Interface mutations in an antibody Fv designed against a bacterial diphosphokinase

A tryptophan in an arginine-rich loop was the most distinctive residue of the site studied on 2-amino-4-hydroxy-6-hydroxymethyldihydropteridine diphosphokinase from Bacillota. The site also took in a helical face of leucines and polar residues, together with strands and loops bearing acidic side chains.

Target sequence: MENIAYLSIGSNIGNRLATFHEALQLLDSNKLVKVVGSSSLYETDPVGYTDQDCFLNAVIKVFTSLSPEELLQTCLNIETKLGRKREIRWGPRTLDLDILLYNQENIETESLSVPHPRMQERAFVIVPLLELDPDIKLPNVNASLNDILNQIPDKEGVRLWKRKNGDDVFGLFES

Starting Fv: VH: QVQLVQSGAEVKKPGASVKVSCKAFGYTFLLLHMHWVRQAPGQGLEWVGWIYPNDGFTNYAQKFQGRVTMTRDTSISTAYMELSRLRSDDTAVYYCARDGYGKIMGGIWGQGTMVTVSS VL: DIQMTQSPSSVSASVGDRVTIACRASESVNDKLNWYQQRPGKAPQLLIYAADYLKSGVPSRFSGSGSGTDFTLTINSLQPEDFATYYCQQDYYYPYTFGGGTKLEIK

In silico complex, binder last:
């Protein structure tokens, strides 16, 4: 598997930990994808509201033979499959699974933007990404991710929820 | 270039069915959800539902459940919306709209298909 | 369903004016609020997503703000092409729902 990708995973509904575990199992079940790393789990408050669960976020490292578009399709398939468990018409959507980086490539299409264009504005992406790969750089960006993080106003709202335990990626998502 | 091209206007009697098509160009049809949105003359927008072309799964607004069927033909990159047991208040322009980057509905829209239901 | 209430229903304004349109959700939709522009006889077009992010190619005179239940679209220095109907839309809960629209007319 010749490509390295970083994925953002987020949820604020239902059993968030079980949802992440199922998502990672579905990713790793693809013969062209291998889950090789995860950040710790981080928590952020819901925007502007109090009776919803906090968002749970992590960054996942994968090796893949999939193209960027095939990887996007895989992520969308997983979101849709896990969203089918929500037959309640009023429920919020259950999972976000986004491509952050694919190698050091710049990709811009109507369906896919890599590096993710909003990642530099989102502490809930940058904090776990830096934990997972402290030396990671964005293509065509000279500033370090630490410098970018220091300029984000909402970084104080990102809190460690569950610390990863060594290299056992799937163990992190077990209760 | 990315575009969605819809079938032409339809005139139907109450009780009939209509099937509107939406052909996709310039992107991988299976990749993104396709939504259907309608607009009655002089009125606002109303979400009908979506289909995921990869596996054909659908999610319909409850108002249309039981009357709407969304399908696709992946060999010709075309999505369809069929609405049955038409009533005069189903008279509207029906748009297809694809999810865009960030999974946001309506990054790209079809031109709309006018469906007129009259006795 | 989440009810989306837009105000005002119409606005009469001149080129160069600053216009503000409000949108209120019946329950929190976090930042999952989009704004669409619809010119007469045309399909809607996405302007703003996630409350305050401009879609690529949208002029910077458009801006969005708000979170939770209260959202605002602002057009600074109104241009002739901006006379259209504007809709807010939430995509946090199914079914997706739109506001009733705000028609922006030339004075």
């Amino acid at each position: 598997m010749e490509n390295i990708a970083y994925l953002s995973i987020g949820s604020n509904i239902g059993n968030r930990l079980a949802t992440f575990h199922e998502a990672l199992q579905l990713l790793d079940s693809n013969k062209l994808v291998k889950v090789v790393g995860s950040s710790s789990l981080y928590e952020t408050d819901p925007v502007g509201y109090t009776d919803q669960d906090c968002f749970l976020n992590a960054v996942i490292k994968v090796f893949t033979s999939l193209s960027p578009e095939e990887l996007l399709q895989t992520c969308l398939n997983i979101e849709t499959k896990l969203g089918r468990k929500r037959e309640i018409r009023w429920g919020p959507r259950t999972l976000d699974l986004d491509i952050l980086l694919y190698n050091q490539e710049n990709i811009e299409t109507e369906s896919l933007s890599v590096p993710h264009p909003r990642m530099q504005e989102r502490a809930f992406v940058i904090v776990p990404l830096l934990e997972l790969d402290p030396d990671i750089k964005l293509p065509n960006v000279n500033a370090s991710l630490n410098d970018i993080l220091n300029q984000i106003p909402d970084k104080e709202g990102v809190r460690l929820w569950k610390r990863k335990n060594g290299d056992d990626v799937f163990g992190l998502f077990e209760s | 270039q990315v575009q969605l091209v819809q079938s032409g206007a339809e005139v139907k009697k109450p009780g009939a069915s209509v099937k509107v098509s939406c052909k996709a160009f310039g992107y991988t049809f299976l990749l993104l959800h396709m939504h259907w949105v309608r607009q009655a003359p002089g009125q606002g927008l109303e979400w009908v539902g979506w289909i995921y072309p990869n596996d054909g799964f659908t999610n319909y607004a409850q108002k249309f459940q039981g009357r709407v069927t969304m399908t696709r033909d992946t060999s010709i990159s075309t999505a369809y919306m069929e609405l049955s047991r038409l009533r005069s208040d189903d008279t509207a322009v029906y748009y297809c709209a694809r999810d865009g980057y960030g999974k946001i509905m309506g990054g790209i829209w079809g031109q709309g298909t006018m469906v007129t239901v009259s006795s | 369903d989440i009810q989306m209430t837009q105000s005002p229903s119409s606005v009469s304004a001149s080129v160069g004016d600053r216009v503000t349109i409000a949108c209120r959700a019946s329950e929190s939709v976090n930042d999952k609020l989009n704004w669409y522009q619809q010119r007469p006889g045309k399909a809607p077009q996405l302007l703003i997503y996630a409350a305050d992010y401009l879609k690529s190619g949208v002029p910077s005179r458009f801006s969005g703000s708000g979170s939770g239940t209260d959202f605002t679209l602002t057009i600074n220095s109104l241009q002739p092409e901006d006379f259209a109907t504007y809709y807010c839309q939430q995509d946090y809960y199914y079914p997706y729902t739109f506001g009733g629209g705000t028609k922006l007319e030339i004075k």

Residues are numbered sequentially along each chain, and those of the antibody are marked heavy or light. All structures and binding outcomes were computational estimates, and none was measured.

1. The mutation heavy Y52A removed a CDR-H2 tyrosine that hydrogen-bonded to target N77 and lay against N77 and T80 on the helical face. The mutant ranked worse than the parent sequence and was set aside. It could not be placed reliably on the target, but alanine presumably supplied neither the ring's broad surface nor a substitute for its hydrogen bond.

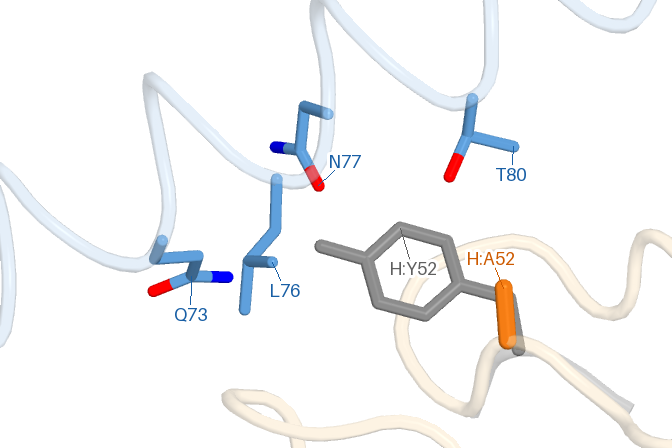
Heavy Y52A beside target Q73, L76, N77 and T80, with the old side chain in gray, the new one in orange and target residues in blue. Each close-up shows one of several predicted models, with close polar atoms joined by dashes; a bond that most other predictions lack is treated as absent in the text.

2. In CDR-L3, light Y93T replaced the tyrosine that rested on the target's loop tryptophan, W90. The modelled interface deteriorated, and the tyrosine was kept. No dependable binding geometry emerged. Threonine retains a hydroxyl but is short and branched, so the loss probably reflected the want of a large, flat surface against the indole.

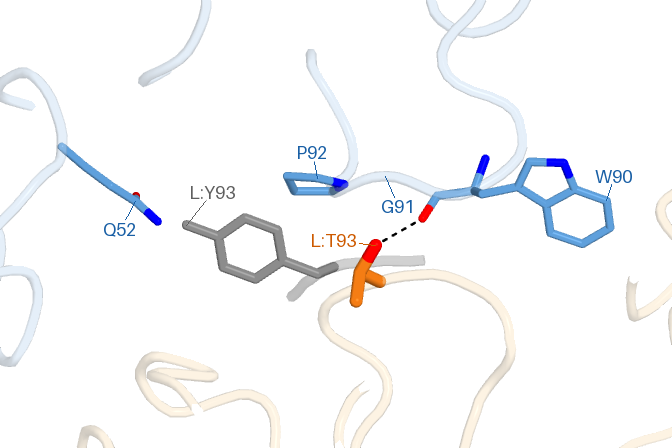
Light Y93T with target Q52, W90, G91 and P92.

3. Heavy Y52H put a smaller aromatic ring in place of the tyrosine contacting target N77 and T80. This mutant underperformed in silico and was dropped, its position on the target uncertain. Since neither histidine nor alanine could stand in for tyrosine, the position seemed to need the size and reach of the phenol, beyond a mere capacity for hydrogen bonding.

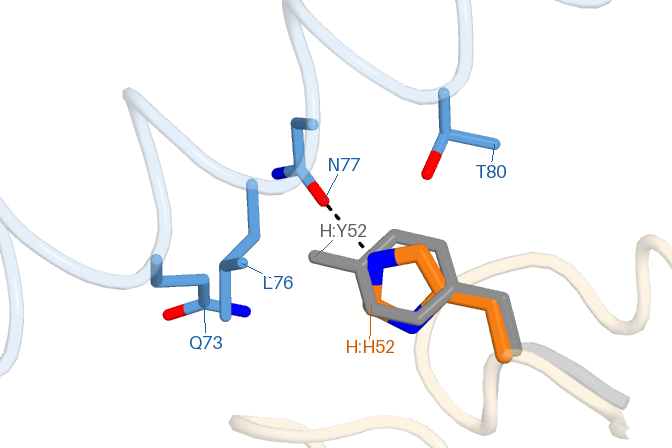
Heavy Y52H with target Q73, L76, N77 and T80.

4. Heavy L31E introduced a charge where a CDR-H1 leucine nestled among target E69, L72, Q73 and L76. The mutant was a poorer predicted binder, so leucine remained. Its contacts could not be assigned with confidence, but a carboxylate would be costly to bury against the target's leucines and might also be repelled by E69.

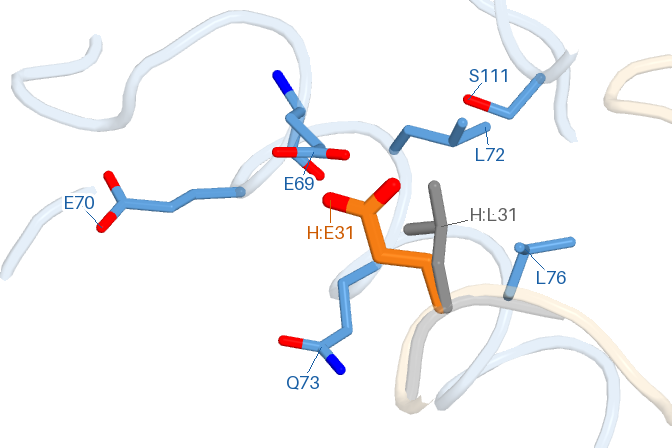
Heavy L31E, laid onto the parent's pose, with target E69, E70, L72, Q73, L76 and S111.

5. The neighbouring leucine, which touched target S111, was exchanged for its isomer in heavy L32I. The mutant ranked worse and was not retained. No reliable complex was obtained, and the original contact did little to explain the result. With hydrophobicity nearly unchanged, branching closer to the backbone may have disturbed the fit of CDR-H1.

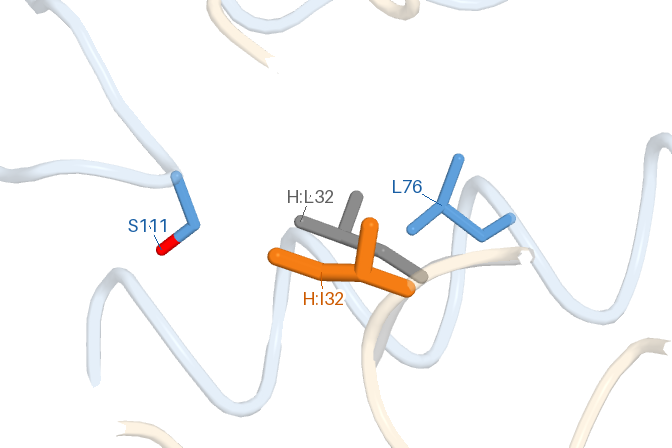
Heavy L32I with target L76 and S111.

6. Light Y94I altered a CDR-L3 residue whose backbone hydrogen-bonded to the backbone of target R89. It underperformed the parent sequence in silico, gave no trustworthy pose and was discarded. Isoleucine could in principle make the same main-chain bond, so that contact did not account for the outcome. An effect on loop shape or packing was one possibility.

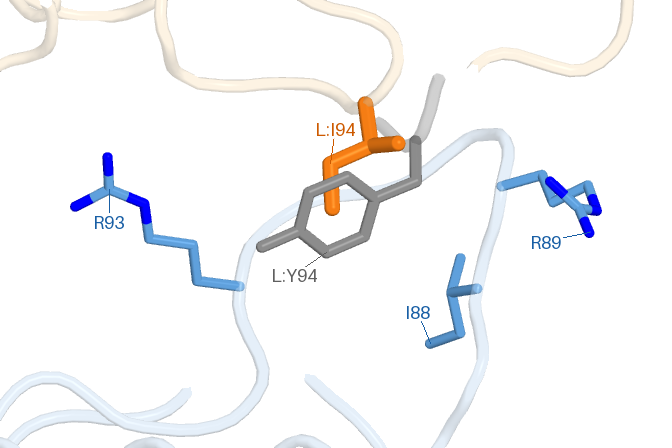
Light Y94I with target I88, R89 and R93.

7. Light Y49H and light Y53P were introduced together. The framework residue light Y49 had no consistent contact with the target, whereas light Y53 in CDR-L2 lay against target R118 and E121 and hydrogen-bonded to the latter. The modelled interface deteriorated, and neither mutation was kept. The mutant's binding mode was unresolved. Proline lacks tyrosine's aromatic ring and hydroxyl and constrains the backbone, but the framework histidine might also have unsettled nearby loops, and their effects could not be separated.

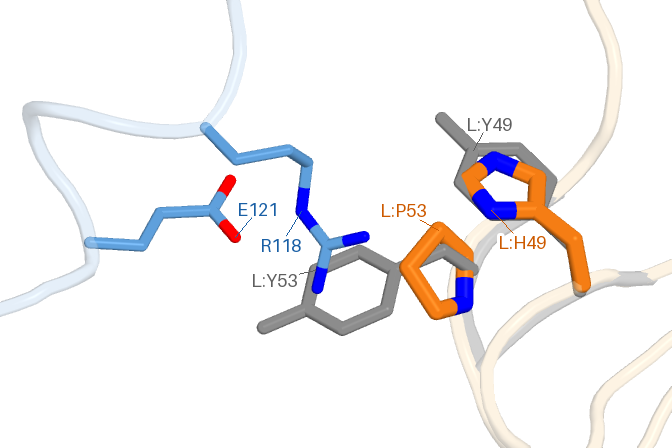
Light Y49H and light Y53P, laid onto the parent's pose, with target R118 and E121.

8. Heavy K103Q neutralised a CDR-H3 lysine that ran along target L76 and E79 and formed salt bridges with E79 and D98. The result was a poorer predicted binder, and lysine stayed. Although the mutant could not be positioned confidently, the likeliest cause was the loss of positive charge at an acidic patch, where the shorter, neutral glutamine could form no salt bridge.

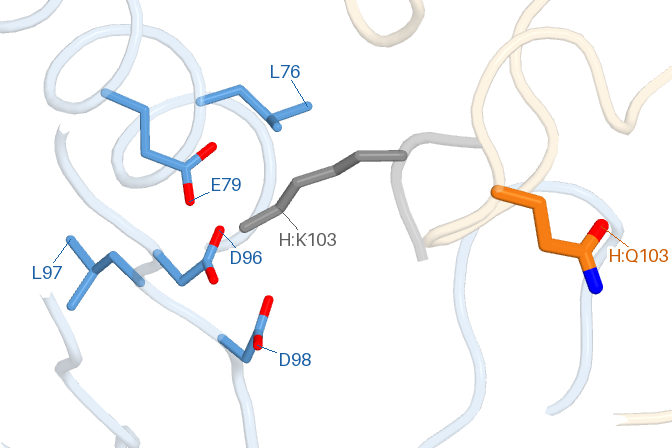
Heavy K103Q, laid onto the parent's pose, with target L76, E79, D96, L97 and D98.

9. Also in CDR-H3, heavy Y101N replaced a tyrosine that contacted target L112, S113 and P117 and shared a main-chain hydrogen bond with E110. The modelled interface improved, and this mutant became the parent sequence. Asparagine preserved the bond to target E110, packed against S111, L112 and S113, and added hydrogen bonds to the backbone of T109, L112 and S113 and to the S113 side chain. Elsewhere, heavy N54 gained a hydrogen bond to target N77. A compact amide apparently suited the accessible backbone around target S111 better than a bulky ring, even at the cost of the P117 contact.

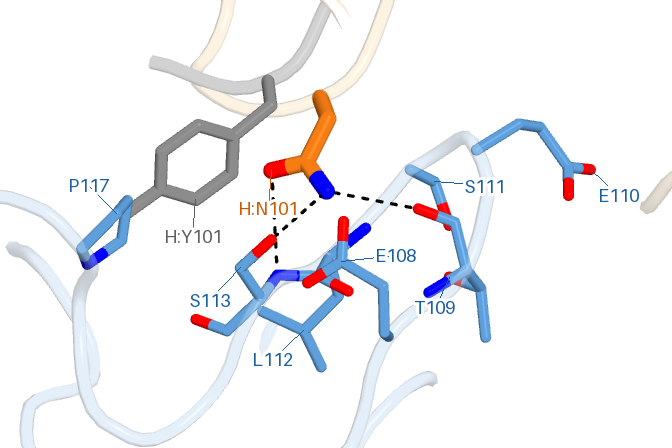
Heavy Y101N with target E108 to S113 and P117.

10. Heavy N54Y changed the CDR-H2 asparagine that now hydrogen-bonded to target N77. The mutant outperformed the parent sequence in silico and was carried forward, with heavy Y101N still in place. The tyrosine gave up that bond and settled against target Q73 and N77, while heavy Y52 acquired a hydrogen bond to the N77 backbone. Broader coverage of the helix probably outweighed the lost polar contact.

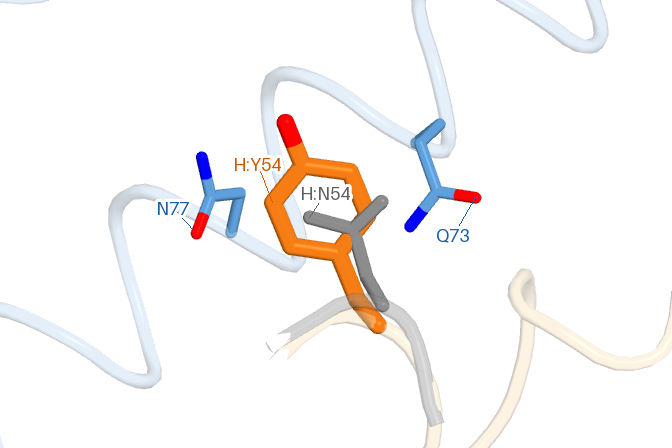
Heavy N54Y with target Q73 and N77.

11. Heavy L30T in CDR-H1 was combined with light A50G in CDR-L2. The leucine had only grazed target Q73, and the alanine had been in similarly marginal contact with target R118. The double mutant ranked better, and both mutations joined the parent sequence. Heavy T30 hydrogen-bonded through its backbone to target Q73, while light G50 still scarcely reached R118. Further away, heavy K103 gained a salt bridge with target D96, and light Y94 came to rest on target G91 and P92, as light Y93 withdrew from both and light Y92 from P92. A wider resettling of the interface may have produced the gain, which could not be credited to either mutation alone.

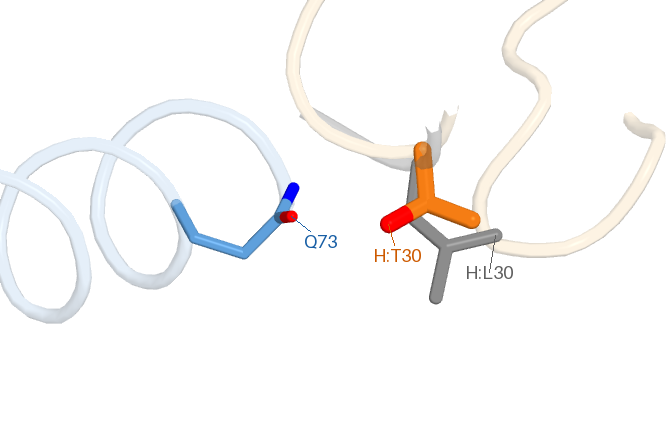
Heavy L30T with target Q73.

12. Light Y92F removed the hydroxyl from a CDR-L3 tyrosine that hydrogen-bonded to target N12 and Q52. Predicted binding was essentially unchanged, and the parent sequence was retained. Phenylalanine lost those bonds and leaned on target Q52 and F55, suggesting that nonpolar contact roughly compensated for them.

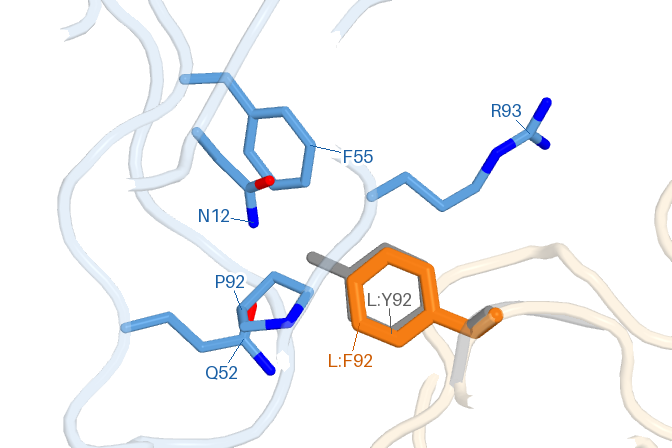
Light Y92F with target N12, Q52, F55, P92 and R93.

13. In CDR-L1, light S28M replaced a serine that hydrogen-bonded to the backbone of target V47. The mutant ranked about level with the parent sequence and was not adopted. Methionine lay against target V47 and T50, apparently trading a polar interaction for packing of similar worth.

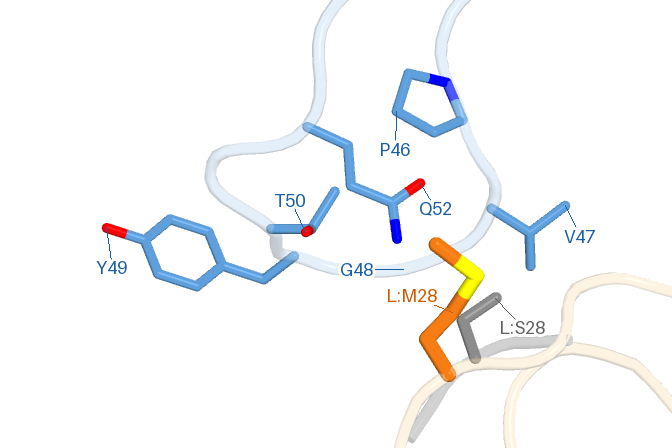
Light S28M with target P46 to T50 and Q52.

14. Heavy F57Y added a hydroxyl to the CDR-H2 phenylalanine resting on target R84. The mutant performed comparably in silico, and the parent sequence stood. Tyrosine made the same contact without a new hydrogen bond to the target, so the ring common to both residues seemed sufficient.

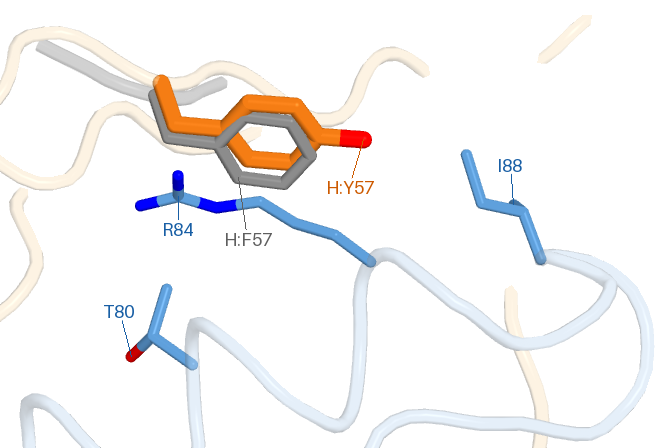
Heavy F57Y with target T80, R84 and I88.

The best design overall was mutant 11, which carried heavy L30T, N54Y and Y101N together with light A50G. It ranked far better than the starting design, and its interface was predicted with confidence.

Final Fv: VH: QVQLVQSGAEVKKPGASVKVSCKAFGYTFTLLHMHWVRQAPGQGLEWVGWIYPYDGFTNYAQKFQGRVTMTRDTSISTAYMELSRLRSDDTAVYYCARDGNGKIMGGIWGQGTMVTVSS VL: DIQMTQSPSSVSASVGDRVTIACRASESVNDKLNWYQQRPGKAPQLLIYGADYLKSGVPSRFSGSGSGTDFTLTINSLQPEDFATYYCQQDYYYPYTFGGGTKLEIK

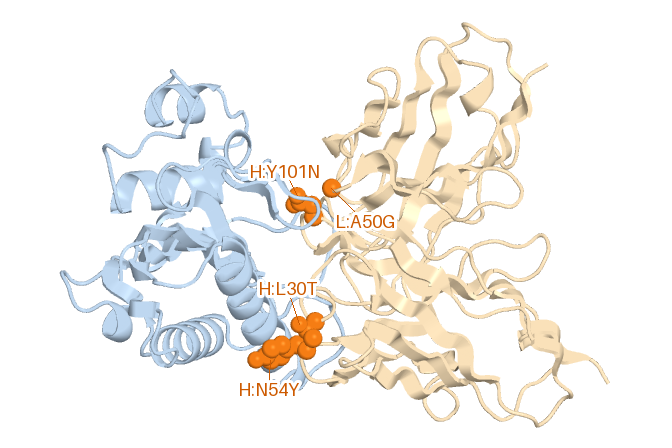
The whole final complex, with the target in pale blue, the binder in pale orange and the side chains that differ from the start as orange spheres.

Taken together, the predictions favoured broad, largely nonpolar coverage of the target helix from E69 to T80, supplied by leucine at heavy 31 and tyrosines at heavy 52 and 54. In CDR-H3 they favoured polar side chains: lysine at heavy 103 for the acidic patch of target E79, D96 and D98, and asparagine at heavy 101 for the stretch from target T109 to S113. On the light chain, tyrosine was preferred at 93, against target W90, and at 94, against the same loop. Support for light Y53, heavy T30 and light G50 came only from paired mutations.

The modelled interface tolerated phenylalanine or tyrosine at light 92 and heavy 57, and serine or methionine at light 28. The changes to avoid, on these predictions, were shrinking heavy Y52, placing an acid at heavy 31, neutralising heavy K103, and introducing β-branched side chains at heavy 32, light 93 or light 94.